# Fitting an antibody to a loop-and-helix site on a DUF1059 protein

The site on this DUF1059 domain-containing protein posed a mixed chemical problem. A loop bearing acidic, basic and hydrophobic side chains lay beside helices that were just as varied, and an antibody Fv had to replace the water around the polar groups while fitting the nonpolar ones. All structures and outcomes here are computed predictions, and none comes from an assay.

Target: MARQYIDCREFPSDSKCSIAISADSQEELLEAAVQHAVAVHGAKDTPEFREEVRRSMHAGTPPLKVA

Starting Fv: VH: EVKLDETGGGLVQPGRPMKLSCVASGFSENILQENWVRQSPEKGLEWVAQIEETPDSDETYYSDSVKGRFTISRDDSKSSVYLQMNNLRVEDMGIYYCTGFTITSLYWGQGTSVTVSS VL: DVVMTQTPLSLPVSLGDQASISCRSSQSVLLSGGVNYLRWYLQKPGQSPKVLIYKASNRYSGVPDRFSGSGSGTDFTLKISRVEAEDLGVYFCSQTYNGDSTFGGGTKLEIK

A model of the two together, with the target as the first chain:
Amino acid sequence: MARQYIDCREFPSDSKCSIAISADSQEELLEAAVQHAVAVHGAKDTPEFREEVRRSMHAGTPPLKVA
Amino acid sequence: EVKLDETGGGLVQPGRPMKLSCVASGFSENILQENWVRQSPEKGLEWVAQIEETPDSDETYYSDSVKGRFTISRDDSKSSVYLQMNNLRVEDMGIYYCTGFTITSLYWGQGTSVTVSS
Amino acid sequence: DVVMTQTPLSLPVSLGDQASISCRSSQSVLLSGGVNYLRWYLQKPGQSPKVLIYKASNRYSGVPDRFSGSGSGTDFTLKISRVEAEDLGVYFCSQTYNGDSTFGGGTKLEIK
């Protein structure tokens, strides 16, 4: 079970969010990322949105600087 | 299909009003920010107005060239954003695009043409 | 008030050539943490601009890998490794650092 992360910095949104979330479990990561997006970015928690979040997960840890 | 569609353009005399509409369809995410951007041969692409959803309220912003004459608004029940343009000038003429973004995606409409002429 | 300057204004090419377009901003569009709020668009005749690159170097969904963006702060470059007929049109850069986005004047990519 590999550690994964999701990083707001790589999304097309210009919201200037710099938060990255890491977890060892996809379920933990998904739930944390969705709650963040709903609370901070006004996202709707739908099955379609959750699938987009899953597709945005990366193995490892977020980089200190984006490329 | 996810898209933004502009309507309401046409021919208008200087000093008269016009209202543009932008209808969002197919979105599974909130559109976090919507803008009107216009394009003319003289000025190129020029940002006009913005409406931004925040956790507390919507905020609106205008370029100096339109401030006091244009009003951006939204109607969530119709999935629409509007640009009310009052006291139109010849320099306001151009193609008006509705643009916006969600967390994951960027959108531009097809544009609606505004001609300001006697 | 952030002025975006593109060069060249016109770029004639043969199909298969490499093309390179420069964009310079009058103020830095780099946020702490390394994110540059710079987009590249392509506008074909009769169409709205289409996003190619966001945050200086990220290809938007569906954009071929022959497009690449680079640069930081005030100096940015769009490269097309092998120009195809569908790449012809006018390219724009834009800063999205402030809410009042500003755009470059455009670079026309055309067959010589």

Binder residues carry H: (heavy) or L: (light), target residues have no prefix, and numbering is sequential along each chain. At the start, the light chain lined the target from Arg9 to Lys16, while CDR-H3 reached Phe11, His41 and Phe49. Each step was made on the running best and compared with it.

## Around the Phe11–Lys16 loop

Step 1. Swapping in H:S28T and L:Y54V left a weaker predicted binder. H:Ser28 had only grazed Lys44, Thr46 and Glu48, whereas the framework residue L:Tyr54 had covered Phe11 and Pro12 and hydrogen-bonded to the Glu10 backbone. The variant could not be placed reliably. Valine has neither ring nor hydroxyl, making it the likelier cause, though the mutations were not separated.

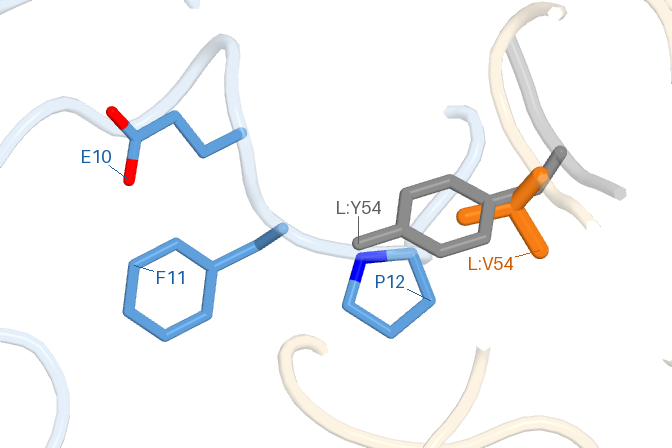
L:Y54V beside Glu10, Phe11 and Pro12, with the old side chain gray, the new one orange and target residues blue. Only one of the repeated predictions is pictured each time, with dashes for its possible hydrogen bonds; the discussion ignores those that don't recur across predictions.

Step 2. For L:G33N with L:Y97V, predicted binding was higher, and both were kept. L:Gly33 had brushed Arg9 and Leu64 to Val66; asparagine hydrogen-bonded to the Lys16 backbone. L:Val97 meanwhile lost the backbone bond that tyrosine had made to Lys16. An amide suits exposed main chain, so the asparagine plausibly supplied the gain.

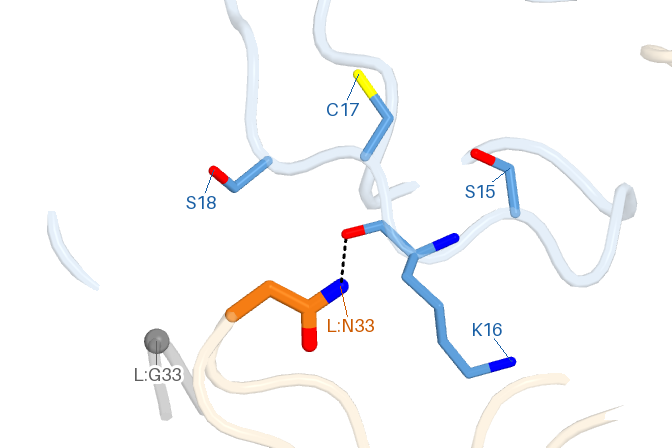
L:G33N near Ser15, Lys16, Cys17 and Ser18.

Step 3. Computed affinity following H:S105D turned out far lower. The serine, in CDR-H3, had made only glancing contact with Pro12, and the variant had no dependable pose. So small a contact does not explain the loss, but a carboxylate may have been costly to bury against a site already carrying several acids.

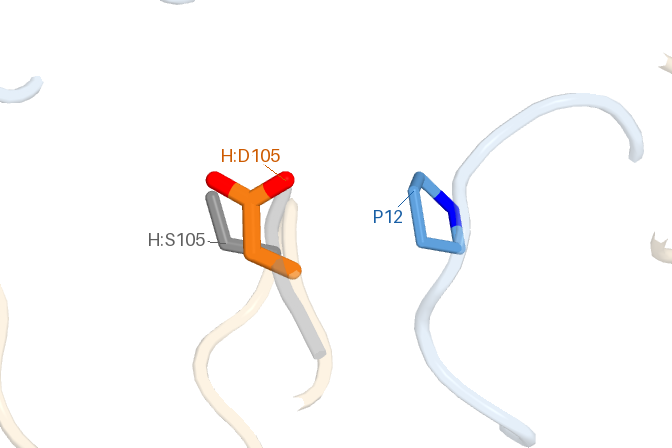
H:S105D near Pro12, with the variant laid onto the earlier design's pose.

Step 4. In terms of predicted binding, L:Y54G was a large setback from the running best. Glycine removed the side chain that had met Glu10, Phe11 and Pro12, and the complex could no longer be modelled with confidence. Made alone, this mutation showed that the predictions depended heavily on this framework position.

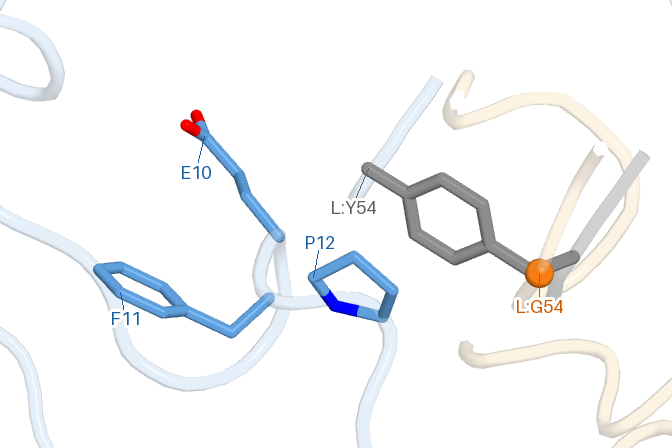
L:Y54G beside Glu10, Phe11 and Pro12.

## CDR-H3 and the Phe49–Val53 helix

Step 5. Swapping in H:E53R and H:I103L gave a stronger predicted binder, and both were carried forward. H:Ile103 had touched Phe11, His41 and Phe49, with a backbone bond to Ser13. Leucine instead nestled against Phe11, Phe49, Glu52 and Val53 and bonded through its backbone to Glu52. Branching farther from the main chain may have suited this largely hydrophobic patch. H:Glu53 had made no lasting contact, and arginine put a like charge near Lys44, which offered no obvious benefit.

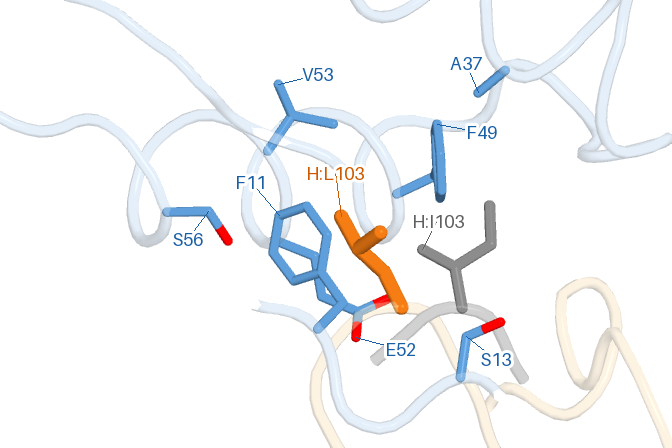
H:I103L among Phe11, Ser13, Ala37, Phe49, Glu52, Val53 and Ser56.

Step 6. For H:L103T with L:R39N, modelled binding was much lower. The pose shifted, and threonine left leucine's patch for His41 and a backbone bond to Ser13. L:Arg39 had formed a salt bridge with Asp14 and a hydrogen bond to the Pro12 backbone; asparagine managed just a neutral bond to Asp14. Either the lost hydrophobic bulk or the lost charge could have been responsible.

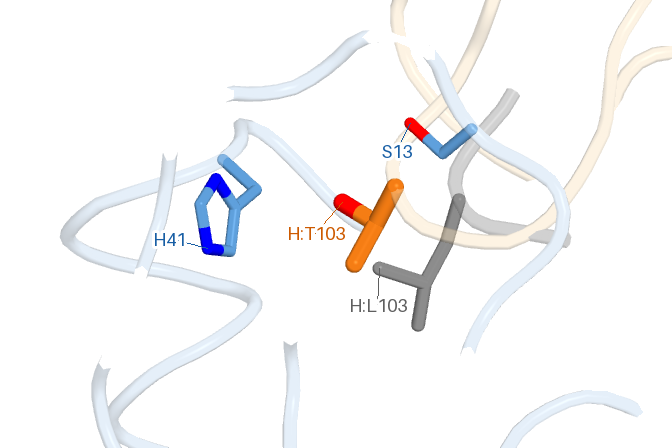
H:L103T near Ser13 and His41, with the old binder laid onto the new pose.

## Along Glu10 to Lys16

Step 7. Predicted affinity following L:L31H turned out higher, and the histidine stayed. Both residues, in CDR-L1, rested against Lys16. Nearby, L:Thr96 gained a backbone bond to Lys16, while L:Lys55 lost its bond to the Ser13 backbone. A flat, polar ring may be a better neighbour for lysine, although the contacts changed too little to settle the reason.

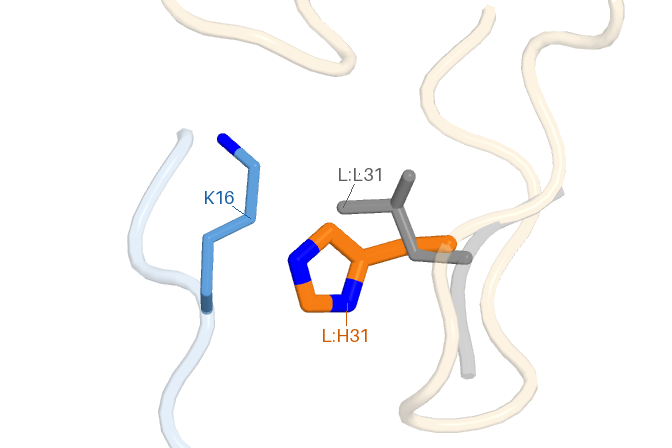
L:L31H against Lys16.

Step 8. In terms of computed binding, L:H31D with L:Y54W fell behind the running best. Aspartate added a salt bridge to Lys16, but the L:Thr96 bond to that lysine disappeared, as did L:Tyr37's packing against Ser15. Tryptophan lay over Glu10, Phe11 and Pro12 without tyrosine's hydrogen bond. A new ion pair and a larger ring apparently did not cover these losses.

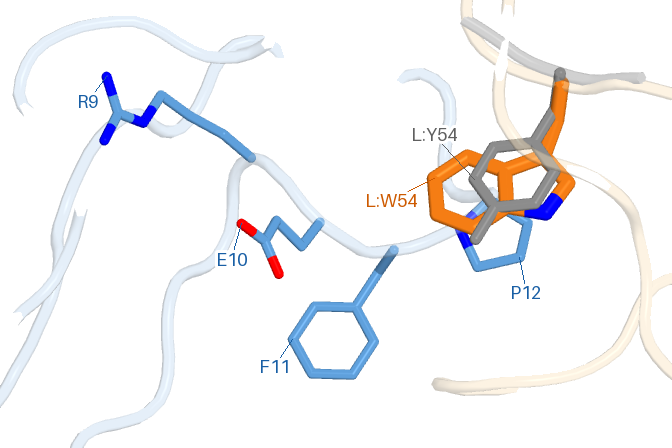
L:Y54W beside Arg9, Glu10, Phe11 and Pro12.

Step 9. Swapping in H:L106I and L:Y60W left a weaker predicted binder. Isoleucine touched Pro12 as leucine had, and tryptophan pressed more fully against that proline than L:Tyr60 had. Elsewhere, H:Thr102 lost its bond to Glu52 and H:Asn30 lost contact with Phe49. Extra bulk at Pro12 may have nudged the heavy chain off the helix.

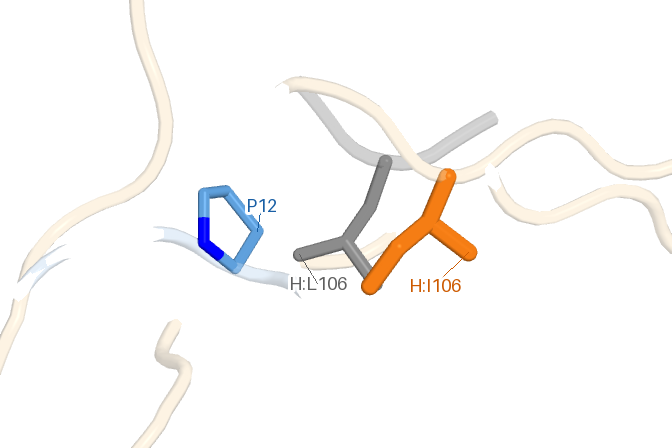
H:L106I against Pro12.

Step 10. For L:Y54T with L:V97Y, predicted binding was lower. Tyrosine at L:97 restored the backbone bond to Lys16, but threonine at L:54 reached only Pro12, giving up Phe11 and the Glu10 bond. Its hydroxyl probably sat on too short a side chain to replace tyrosine's. H:Asn30 also traded Ala43 and Lys44 for Thr46.

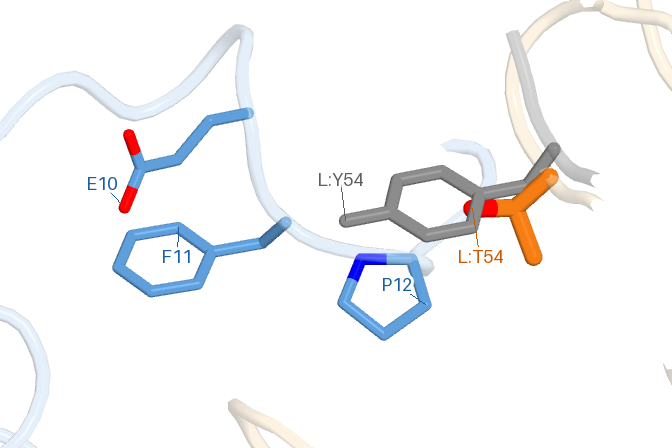
L:Y54T beside Glu10, Phe11 and Pro12.

Step 11. Modelled affinity following L:Y37G and L:Y54V turned out lower. L:Tyr37 had lain along Asp14, Ser15 and Lys16 and bonded to the Ser15 backbone; glycine made no lasting contact. L:Val54 retained only Pro12. L:Asn33 picked up Cys17 and Ser18, evidently too little to offset the removal of both rings.

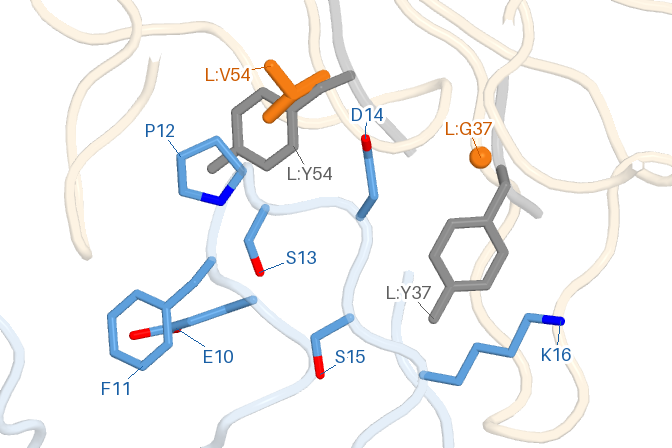
L:Y37G and L:Y54V along the target from Glu10 to Lys16.

Step 12. In terms of predicted binding, H:L106I with L:S101K improved on the running best, and both were retained. Isoleucine again simply preserved the Pro12 contact. L:Ser101, in CDR-L3, had not engaged the target, whereas lysine reached Asp14 and formed a salt bridge. That charge pairing was the more visible explanation, but neither mutation was tested alone.

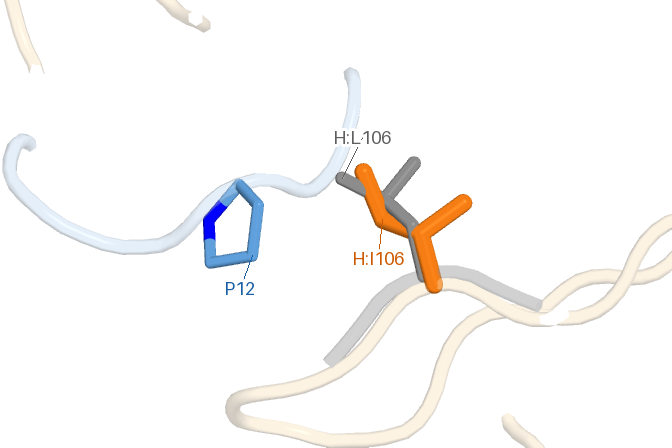
H:L106I next to Pro12.

## The CDR3 loops and the rim at Ala39 to Lys44

Step 13. Swapping in H:L103I and L:N98T produced a weaker predicted binder. Isoleucine kept Phe11 and Phe49 but lost Glu52 and Val53, and the L:Lys101 salt bridge also opened. Neither residue at L:98 engaged the target. Read with step 5, this suggested that leucine's shape mattered as well as its hydrophobicity.

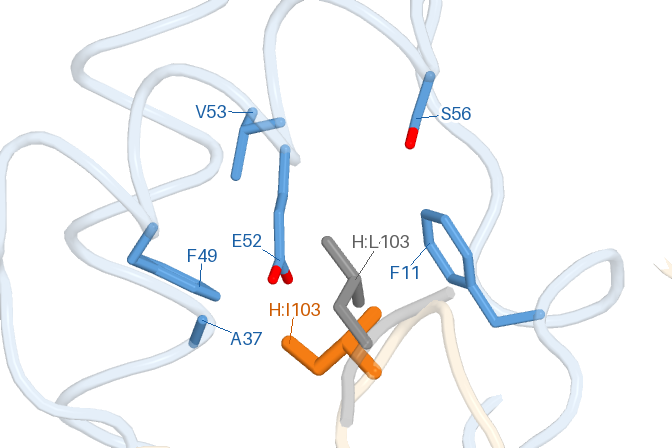
H:L103I among Phe11, Ala37, Phe49, Glu52, Val53 and Ser56.

Step 14. For H:N30L with H:Q33E, computed binding was far lower. H:Asn30, in CDR-H1, had bonded to the Lys44 backbone and touched Lys44 and Phe49; leucine, with no polar side-chain group, merely skimmed Gly42 and Lys44. Glutamate placed a negative charge close to Asp14, which glutamine had only brushed. The lost bond and the likely repulsion could both have contributed.

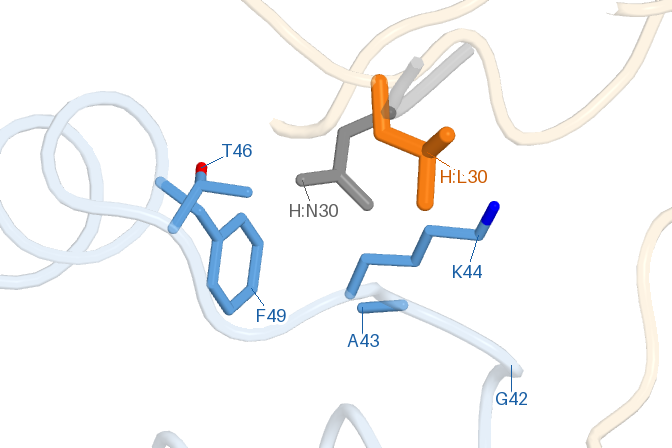
H:N30L near Gly42, Ala43, Lys44, Thr46 and Phe49.

Step 15. Predicted affinity following H:T54K and H:S105G was about unchanged, so neither was adopted. Both positions stayed peripheral, H:54 near Gly42 and H:105 near Pro12 and now Glu52. The tolerance of glycine suggested that step 3 had suffered from adding aspartate more than from losing serine. H:Gln33 gained a bond to the Asp14 backbone while the L:Lys101 bridge vanished, so that bridge did not look indispensable.

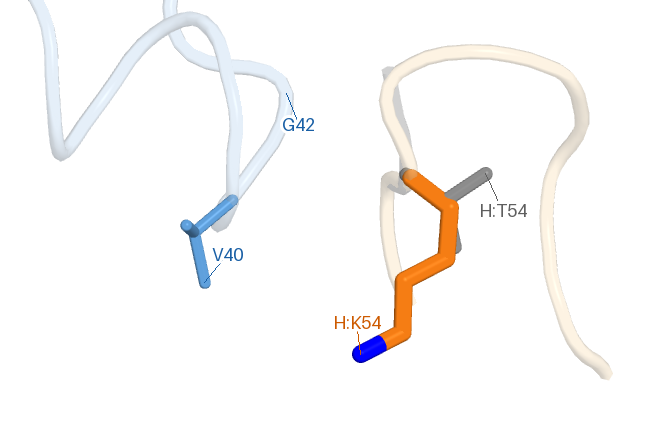
H:T54K near Val40 and Gly42.

Step 16. In terms of modelled binding, H:P55N with H:T102Y fell far below the running best. H:Pro55, in CDR-H2, had fitted against Ala39, Val40 and Gly42, which asparagine hardly reached. Tyrosine leaned on Glu52 without threonine's hydrogen bond, and H:Thr104 lost its backbone bond to the same glutamate. Small, closely fitting residues seemed to suit both spots, though their shares of the loss were unresolved.

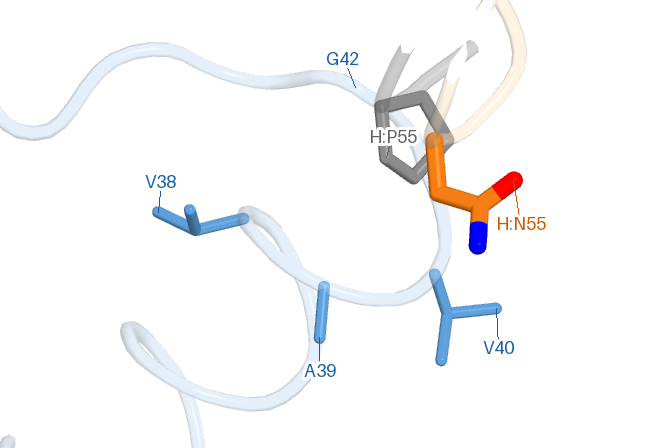
H:P55N near Val38, Ala39, Val40 and Gly42.

Step 17. Swapping in H:T54K and L:V97Y left an about equally good predicted binder, and the running best stood. Lysine, like threonine, only grazed Gly42. L:Val97 by now made the backbone bond to Lys16, and tyrosine did the same. A main-chain contact would explain this indifference to the side chain, and it pointed to L:Y54T as the likelier problem in step 10.

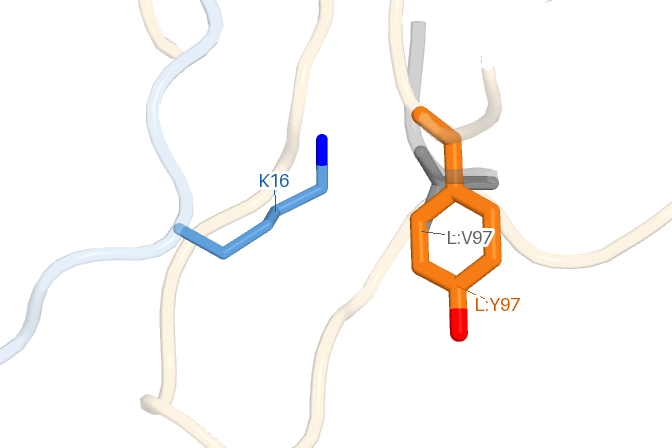
L:V97Y beside Lys16.

## The whole interface

The best design was the one from step 12, carrying H:E53R, H:I103L, H:L106I, L:L31H, L:G33N, L:Y97V and L:S101K. It was predicted to bind far better than the starting Fv, with a confidently modelled interface.

Final Fv: VH: EVKLDETGGGLVQPGRPMKLSCVASGFSENILQENWVRQSPEKGLEWVAQIERTPDSDETYYSDSVKGRFTISRDDSKSSVYLQMNNLRVEDMGIYYCTGFTLTSIYWGQGTSVTVSS VL: DVVMTQTPLSLPVSLGDQASISCRSSQSVLHSNGVNYLRWYLQKPGQSPKVLIYKASNRYSGVPDRFSGSGSGTDFTLKISRVEAEDLGVYFCSQTVNGDKTFGGGTKLEIK

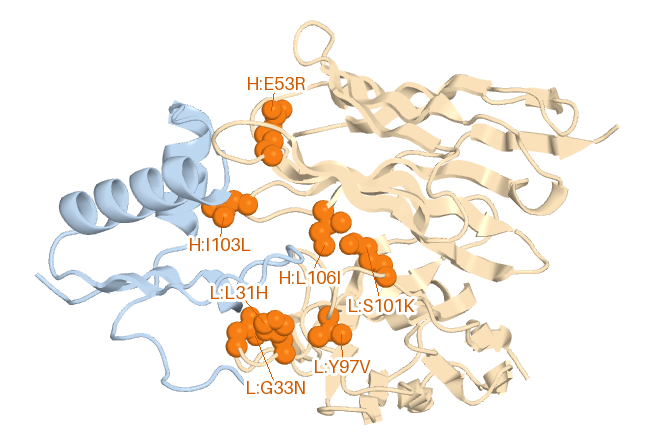
The final complex, with the target pale blue, the binder pale orange and side chains that differ from the start as orange spheres.

## What this target wants

Along the loop, the predictions favored tyrosine at L:54, covering Phe11 and Pro12 while bonding to the Glu10 backbone. Every variant that replaced it fared worse, though only glycine was tested alone. Around Lys16 they favored histidine at L:31 and, on evidence from paired mutations, asparagine at L:33 and tyrosine at L:37. Asp14 was best met by positive charge, from L:Arg39 and less certainly L:Lys101.

On the helical side, the favored arrangement had leucine at H:103 against Phe11, Phe49 and Val53, with H:Thr102 and H:Thr104 hydrogen-bonding to Glu52. H:Asn30 served the Lys44 backbone, and H:Pro55 fitted Ala39 and Val40. These preferences also came from paired mutations or from contacts alone. H:54 and L:97 appeared more permissive.

The predictions argued against aspartate at H:105 and, more tentatively, against an acid facing Asp14, a β-branched residue at H:103, or larger rings at L:54, L:60 and H:102. They generally favored side chains that matched the target's shape while preserving hydrogen bonds to its exposed backbone.